# Side-chain changes in a minibinder against an Agromyces monooxygenase

The target is the antibiotic biosynthesis monooxygenase from Agromyces.

Target sequence: MFIHMSIHVPNPGFEQAVLASMNRVRLAALGTPGLVHIGPWREDGGGRIVGIAMWESRALWEAALPGLFAIAEADDPDGAWHASPPERILLEDAWVMPPDDLVD

Starting binder sequence: SHRPLTPEEERIIERLRPAVERAQELVAAGGTNSPETRALLREIAPLLMEIQPITPDPDVVPPEARRILDGGFDLLASYF

Predicted starting complex, target first:
């Protein structure tokens, strides 16, 4: 499993535009090979908007990324919605069995 | 180990190289949202889409070409 997470702090007044674009990307991504989940999330108790995309593998994410980028870029070609790029967090599967010395 | 690039791969990498290197330079200088940076990303994305079916495993290409490909993906991931 591989996760691409993006943390957005939109410029004031652009929150709905960012959410609308992220939902268009979600809909366009449906059926993509290896996509497990994709969508926007609101920070609970905060103002950040978090995109989370979960993939079966890094390779399948890499195959899809340029096309999904193109859709999002077309929505805001001047980059007006953000003062800076979203913070990116890439996660790999860390699912392992506990060591034997911790299992009694 | 690695294999030589095919002529088609070499053509695409030669277009990617200046765009990726310039975009990395602009980002390093703090120009992450400039019109030039965004235009470079719009050039990079279709080139990565073009090379992916030809080079499904980037680990088999020479290290310099792999550096350019990895740089391109990292740039796009930072803006999405």
């Amino acid at each position: 499993m591989f996760i691409h997470m993006s943390i957005h702090v939109p410029n004031p007044g652009f929150e709905q535009a960012v959410l609308a674009s992220m939902n268009r990307v979600r809909l366009a991504a449906l059926g993509t090979p290896g996509l497990v989940h994709i969508g926007p999330w609101r920070e609970d108790g905060g103002g950040r908007i978090v995109g989370i995309a979960m993939w079966e593998s890094r390779a399948l994410w890499e195959a899809a990324l340029p096309g999904l980028f193109a859709i999002a870029e077309a929505d805001d070609p001047d980059g007006a919605w953000h003062a800076s790029p979203p913070e990116r967090i890439l996660l790999e599967d860390a699912w392992v069995m506990p060591p034997d010395d911790l299992v009694d | 180990s690695h294999r030589p690039l095919t002529p088609e791969e070499e053509r695409i990498i030669e277009r990617l190289r200046p765009a990726v290197e310039r975009a990395q330079e602009l980002v390093a200088a703090g120009g992450t949202n400039s019109p030039e940076t965004r235009a470079l990303l719009r050039e990079i994305a279709p080139l990565l889409m073009e090379i992916q079916p030809i080079t499904p495993d980037p680990d088999v290409v020479p290290p310099e070409a792999r550096r350019i490909l990895d740089g391109g993906f990292d740039l796009l991931a930072s803006y999405f």

All structures and binding effects described here are computed predictions, not laboratory measurements.

(1) R38V and A77V are made on the starting binder, the first template. Binder Arg38 forms a salt bridge with target Glu73, while binder Ala77 rests against target Trp61 and Arg88. Were the binder to take on both changes, the predicted result would be a large loss of binding. No reliable complex emerges. Valine cannot replace the salt bridge, and its branched side chain may fit poorly at 77, but either change could be responsible.

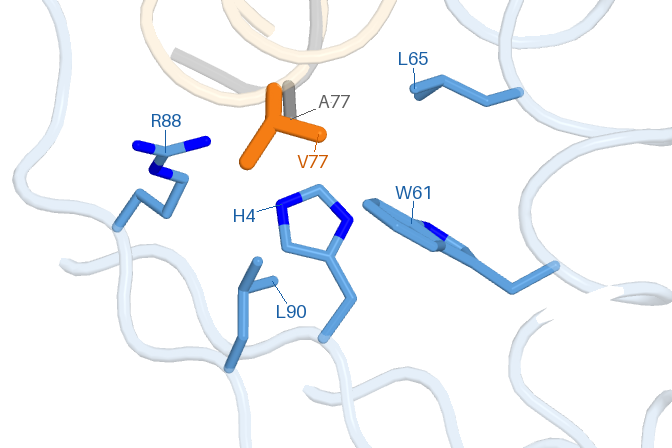
A77V is overlaid on the template's pose near target His4, Trp61 and Arg88, with the old side chain gray, the new one orange and target residues blue. Each close-up shows one of several predicted models, with close polar atoms joined by dashes; only those that persist from model to model count as bonds in the text.

(2) R42H alters another binder arginine paired with target Glu73, and A77W replaces the alanine beside target Trp61. The expectation is that this pair weakens binding. The binder's placement becomes uncertain. Histidine is shorter than arginine and mostly neutral, so it probably gives up the salt bridge, while tryptophan may need more room than position 77 offers.

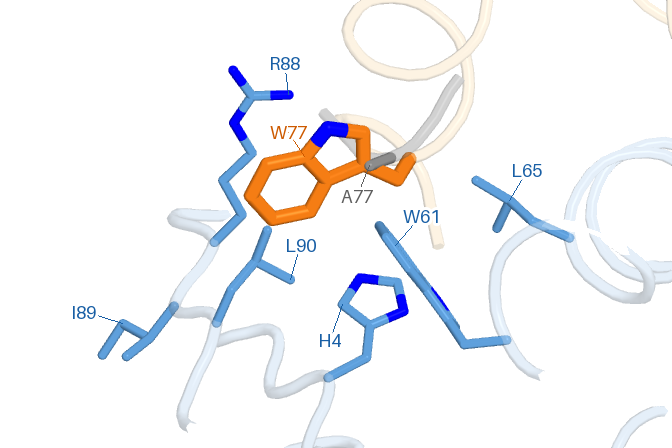
A77W is shown with target His4, Trp61, Leu65 and Arg88.

(3) L41F changes a leucine in the binder's second helix that lies against target Phe69. With L41F in place, the modelled binder plausibly holds the target less well. Its new contacts cannot be assigned with confidence. Since both residues are hydrophobic, the likely difficulty is the size and rigidity of the ring.

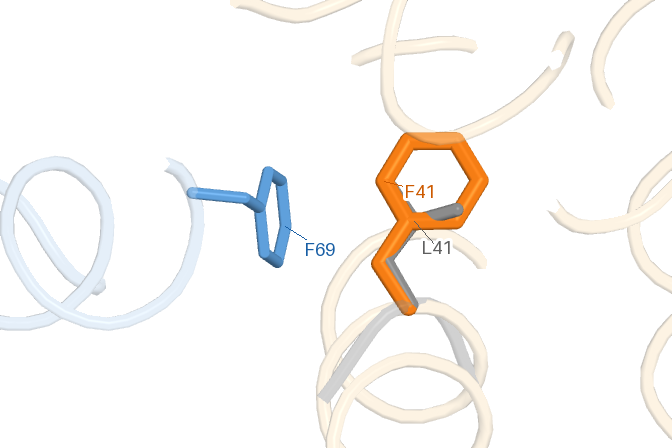
L41F is shown beside target Phe69.

(4) This variant combines L41F, facing target Phe69, with F80Y. The binder's terminal Phe80 sits among target His4, Val25, Leu65, Leu68 and Ala72. With both changes on the binder, predicted binding is sharply down against the template, and no dependable bound arrangement appears. The loss exceeds that of L41F alone, suggesting that the tyrosine hydroxyl is costly in this largely nonpolar pocket.

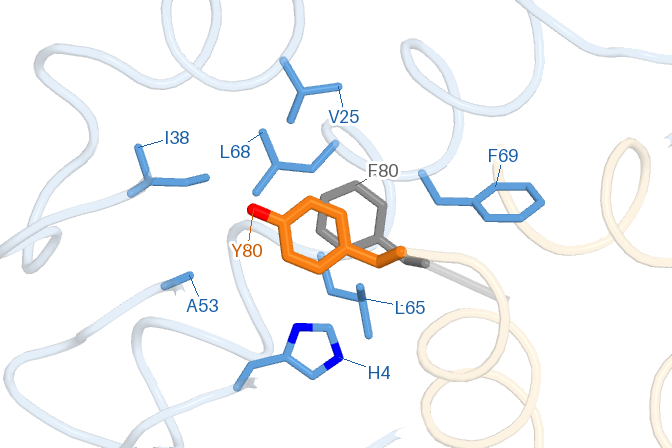
F80Y is shown among target His4, Val25, Leu65, Leu68 and Phe69.

(5) R42Q and M49L both fall in the binder's second helix, where Arg42 pairs with target Glu73 and Met49 covers target Pro66 and Gly67. For this variant, computed affinity stays about level, and the template is kept. Binder Gln42 hydrogen-bonds to target Glu73 and retains the bond to the target's Pro77 backbone, while binder Leu49 covers the same residues as methionine. Each seems to preserve enough of the old function.

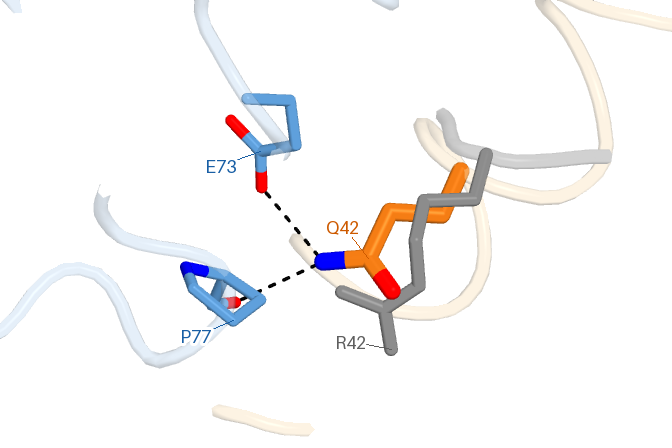
R42Q is shown with target Glu73 and Pro77.

(6) N33Y replaces a binder loop asparagine that hydrogen-bonds to the backbone of target Gly79 and His82. Were the binder to adopt it, the result would be essentially no change in predicted binding, so the template stands. The tyrosine lies against target His82, Ser84 and Pro85, but the asparagine's hydrogen bonds disappear, as do the links from binder Asp74 to target Arg88. New packing may roughly offset lost polar contacts.

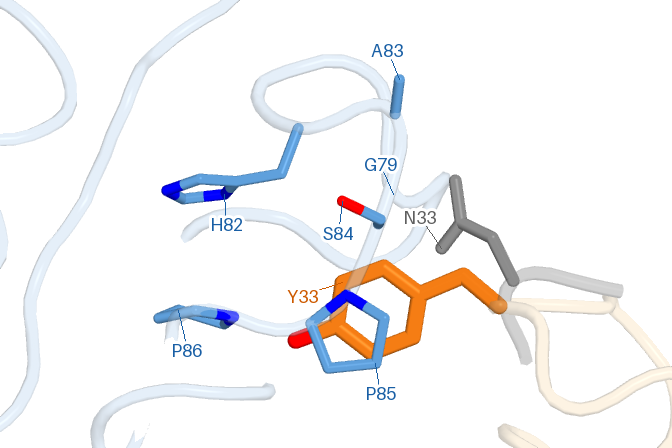
N33Y is shown with target Gly79, His82, Ser84 and Pro85.

(7) R38E reverses the binder charge facing target Glu73, and L76R replaces a leucine touching target Leu65, Pro66 and Phe69. The prediction is that together they greatly weaken binding. The variant has no well-defined position on the target. Both changes are suspect, since glutamate would face a like charge and arginine would bring a charge onto a hydrophobic patch.

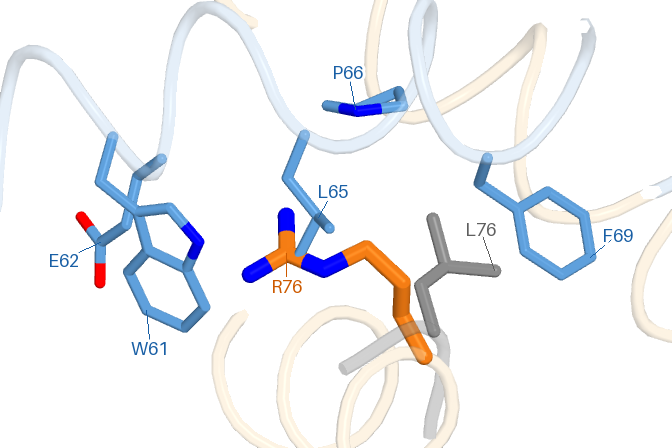
L76R is overlaid on the template's pose near target Leu65, Pro66 and Phe69.

(8) A45G and S78V come together. Binder Ala45 meets target Phe69, whereas binder Ser78 only grazes target Pro85, Pro86 and Arg88. With these in place, the binder is expected to bind less well, and its contacts are left unresolved. Glycine removes a packing methyl group and may loosen the helix, while valine may crowd the edge of the site.

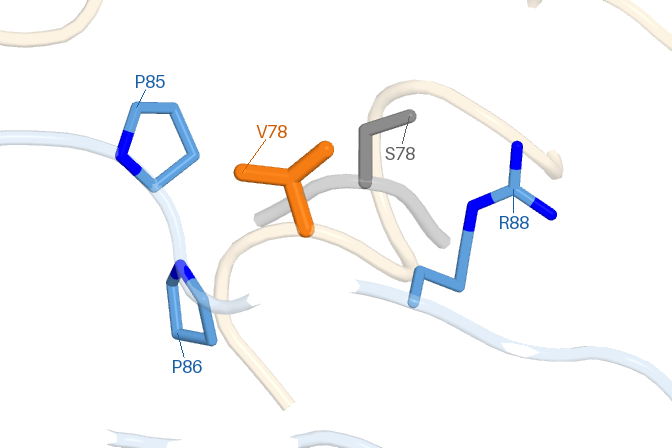
S78V is shown with target Pro85, Pro86 and Arg88.

(9) Q52L is paired with F80M. Binder Gln52 hydrogen-bonds to the backbone of target Glu62 and touches target Ala63, and binder Phe80 occupies the pocket by target Leu68. With this pair on the binder, computed binding is far up, and the variant becomes the template. Binder Leu52 keeps the contact with target Ala63. Binder Met80 meets target His4, Leu68 and Phe69, and its backbone bonds to target His8 as well as Ser6. Flexible methionine may seat the chain end better, and leucine may suit the nonpolar alanine opposite, but their contributions are not separated.

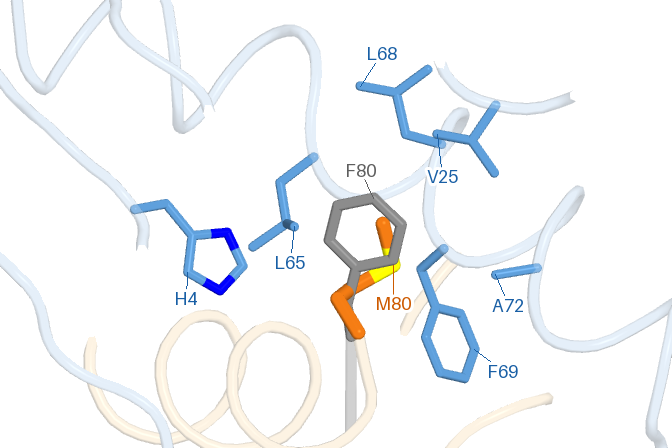
F80M is shown among target His4, Leu65, Leu68 and Phe69.

(10) Y79D and M80Q alter the binder's last two residues. Tyr79 lies against target Phe69 and Pro85, and Met80 against target His4, Leu68 and Phe69. For this variant, predicted affinity falls steeply. Binder Asp79 loses target Pro85 and sits near the like charge of target Glu73. Binder Gln80 loses target Leu68 and Phe69, along with the bond to target Ser6. Repulsion and reduced hydrophobic burial are both likely causes.

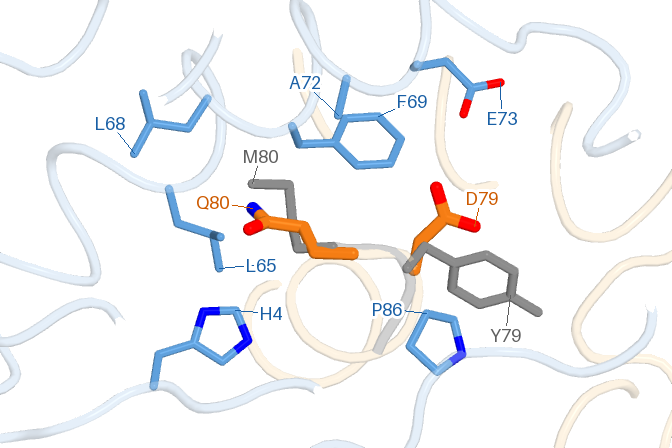
Y79D and M80Q are shown with target His4, Leu68, Phe69 and Glu73.

(11) R66K and F73W lie in the binder's third helix. Its Arg66 forms a salt bridge with target Glu62, close to target Arg58, and its Phe73 covers target Glu62, Leu65 and Pro66. Were the binder to carry both, the modelled result would be a severe loss of binding. No trustworthy complex is obtained. Although both changes look conservative, tryptophan may be too bulky, or lysine may pair less well with the glutamate.

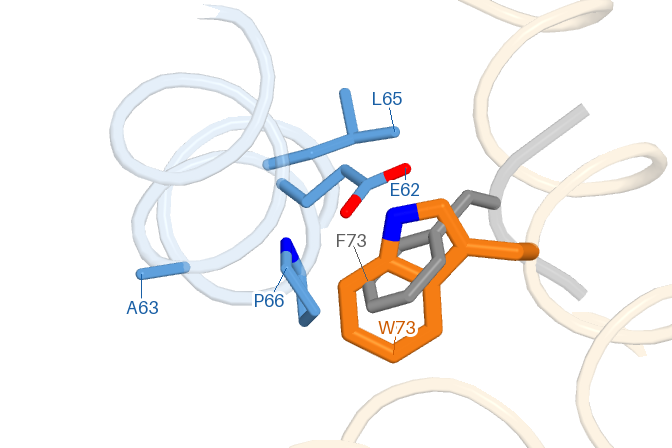
F73W is shown with target Glu62, Ala63, Leu65 and Pro66.

(12) P53A replaces a proline in the binder's second helix that has no lasting contact with the target. The expectation is that it strengthens binding, and it is carried into the template. Alanine makes no steady contact either, and binder Leu52 eases away from target Ala63, so contacts do not explain the gain. Removing proline may let the helix adopt a more favorable shape.

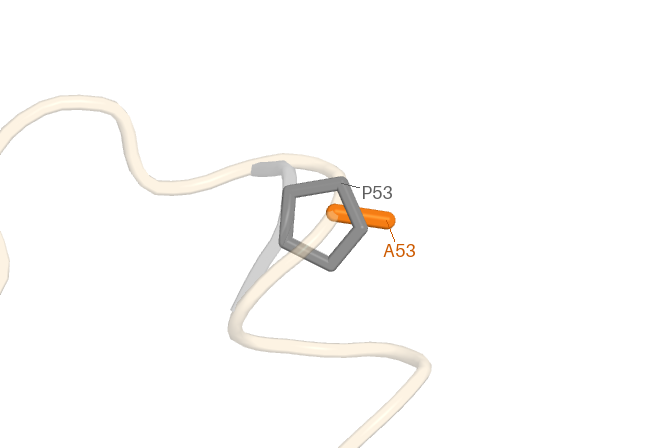
P53A is shown with no target residue near enough to draw.

(13) N33Y is now combined with I68T. Binder Asn33 bonds to the backbone of target Gly79, while binder Ile68 has no consistent partner on the target. With both in place, the modelled binder plausibly binds worse. Binder Tyr33 spreads over target Gly79 and His82 through Pro85, but binder Arg42 loses its bond to target Pro77. As N33Y alone is neutral on the starting binder, threonine may disturb the binder's own packing, though tyrosine could also behave differently on this template.

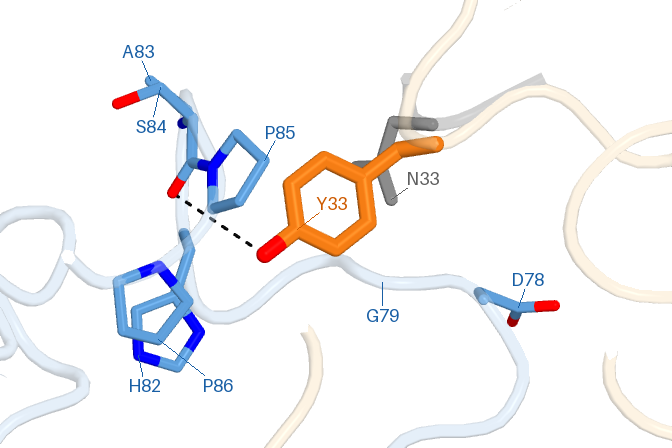
N33Y is shown beside target Gly79, His82, Ala83, Ser84 and Pro85.

(14) L52Q restores the original glutamine, and A77S adds a hydroxyl. Binder Leu52 only brushes target Glu62 and Ala63, and binder Ala77 contacts target His4, Trp61 and Arg88. With these changes on the binder, predicted binding is down against the template. Binder Gln52 regains its bond to the backbone of target Glu62, and binder Ser77 hydrogen-bonds to target Arg88, but binder Arg66 loses its salt bridge to target Glu62. The new bonds may not repay that loss and the cost of stripping water from polar groups.

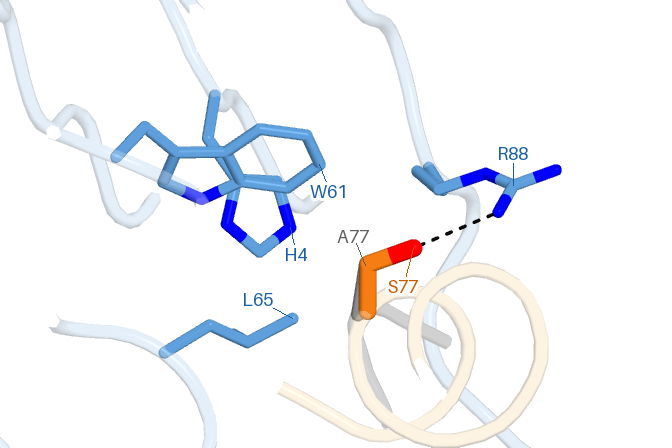
A77S is shown with target His4, Trp61, Leu65 and Arg88.

(15) A77S, at the same site by target Trp61 and Arg88, now accompanies P58L, which replaces a binder loop proline lacking any steady target contact. For this variant, computed affinity rises, and both changes join the template. Binder Ser77 again bonds to target Arg88 and lies against target Trp61 and Leu65. Binder Leu58 scarcely reaches target Glu62, yet binder Leu52 and Phe73 both gain contact with target Pro66, while some packing by binder Ala45, Tyr79 and Met80 is lost. The contrast with variant 14 suggests that leucine at 52, at 58 or at both matters, perhaps by adjusting how the binder sits. Serine's own share remains unknown.

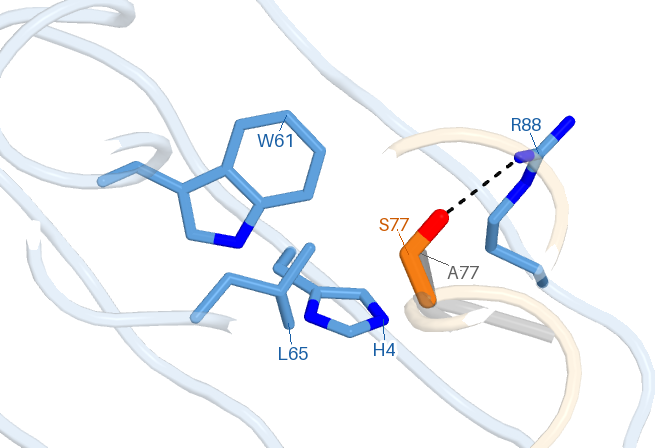
A77S is shown amid target His4, Trp61, Leu65 and Arg88.

(16) L76E and S77T change neighboring binder residues. Leu76 covers target Leu65, Pro66 and Phe69, and Ser77 fits by target Trp61 and Arg88. Were the binder to accept both, the predicted result would be much weaker binding. The complex cannot be modelled with confidence. A carboxylate on the hydrophobic patch is a likely cause, although threonine's branching may also fit poorly.

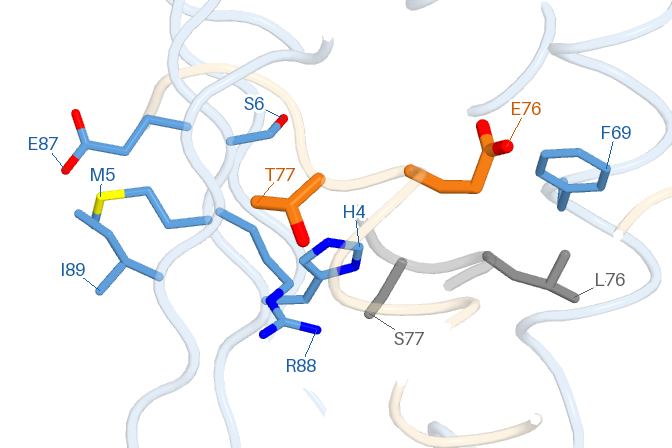
L76E and S77T are overlaid on the template's pose near target His4, Ser6, Phe69 and Arg88.

(17) N33Y is next paired with S77A. Binder Asn33 bonds to the backbone of target Gly79 and His82, and binder Ser77 to target Arg88. The prediction is that the pair weakens binding. Tyrosine again spreads across the target loop, binder Arg42 again loses its bond to target Pro77, and alanine touches target Arg88 without a side-chain hydrogen bond. Lost polar contacts at either site could account for the decline.

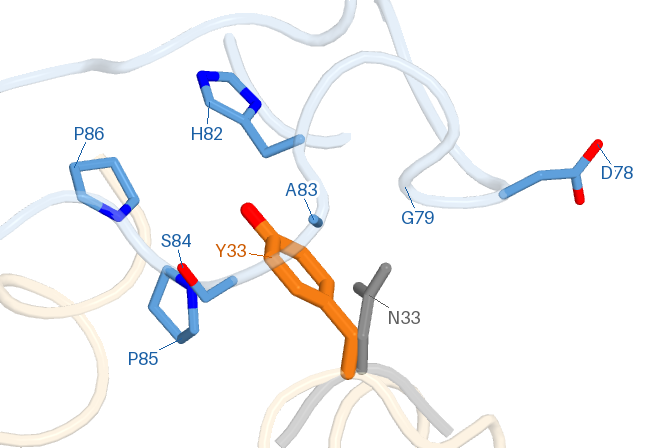
N33Y is shown near target Gly79, His82, Ala83, Ser84 and Pro85.

(18) D74E lengthens a binder aspartate that holds target Arg88 through a salt bridge and a backbone hydrogen bond. With D74E in place, the binder is expected to bind about the same, and the template is retained. Glutamate keeps the backbone bond but trades the salt bridge for packing, and binder Ser78 loses its bond to target Arg88. This particular salt bridge therefore seems dispensable.

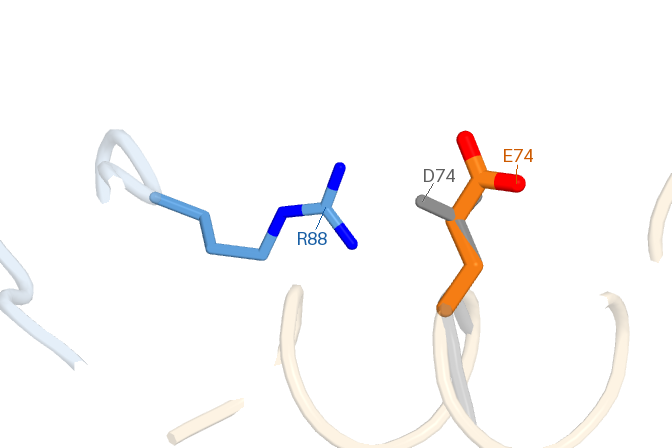
D74E is shown beside target Arg88.

(19) D74R and S77E replace two binder residues that both engage target Arg88. With these on the binder, modelled binding is far down against the template. Binder Arg74 lets go of target Arg88 and lies near the like charge of target Arg58. Binder Glu77 forms a salt bridge with target Arg58 but also approaches target Glu62. The repulsions and lost bonds probably outweigh the new pairing.

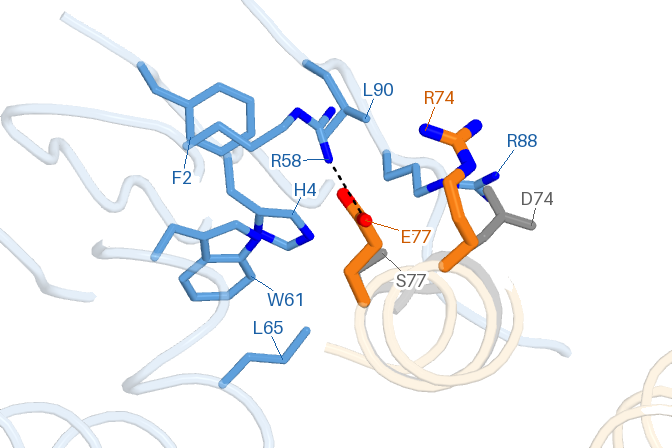
D74R and S77E are shown with target His4, Arg58, Trp61, Leu65 and Arg88.

The best design overall is variant 15, which carries Q52L, P53A, P58L, A77S and F80M. It is predicted to bind far better than the starting binder, and its interface is modelled with confidence.

Final binder sequence: SHRPLTPEEERIIERLRPAVERAQELVAAGGTNSPETRALLREIAPLLMEILAITPDLDVVPPEARRILDGGFDLLSSYM

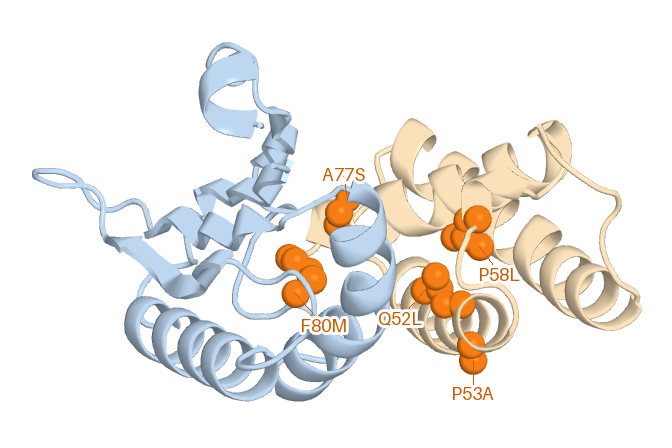
The final complex is shown with the target pale blue, the binder pale orange and the side chains that differ from the start as orange spheres.

The predictions favor a binder that covers target Leu65, Pro66 and Phe69 with closely fitted nonpolar side chains, here binder Leu41, Ala45, Leu48, Met49, Phe73 and Leu76. At the binder's chain end they favor Tyr79 against target Pro85 and flexible Met80 by target Leu68, with its backbone bonded to target Ser6 and His8. Binder Leu52, Ala53 and Leu58 complete the preferred set, though only Ala53 shows a benefit in isolation.

Around this core, they favor binder Asn33 and Arg38 against the target loop, and arginine or glutamine at binder position 42 facing target Glu73. Near target Arg88, the binder does best with an acidic residue at 74 and a small one, serine or alanine, at 77. On evidence drawn mostly from paired changes, they disfavor charge at binder positions 76 and 79, charge reversal at 38 and 74, added polarity at 80, greater bulk at 41 and 73, and large or branched side chains at 77.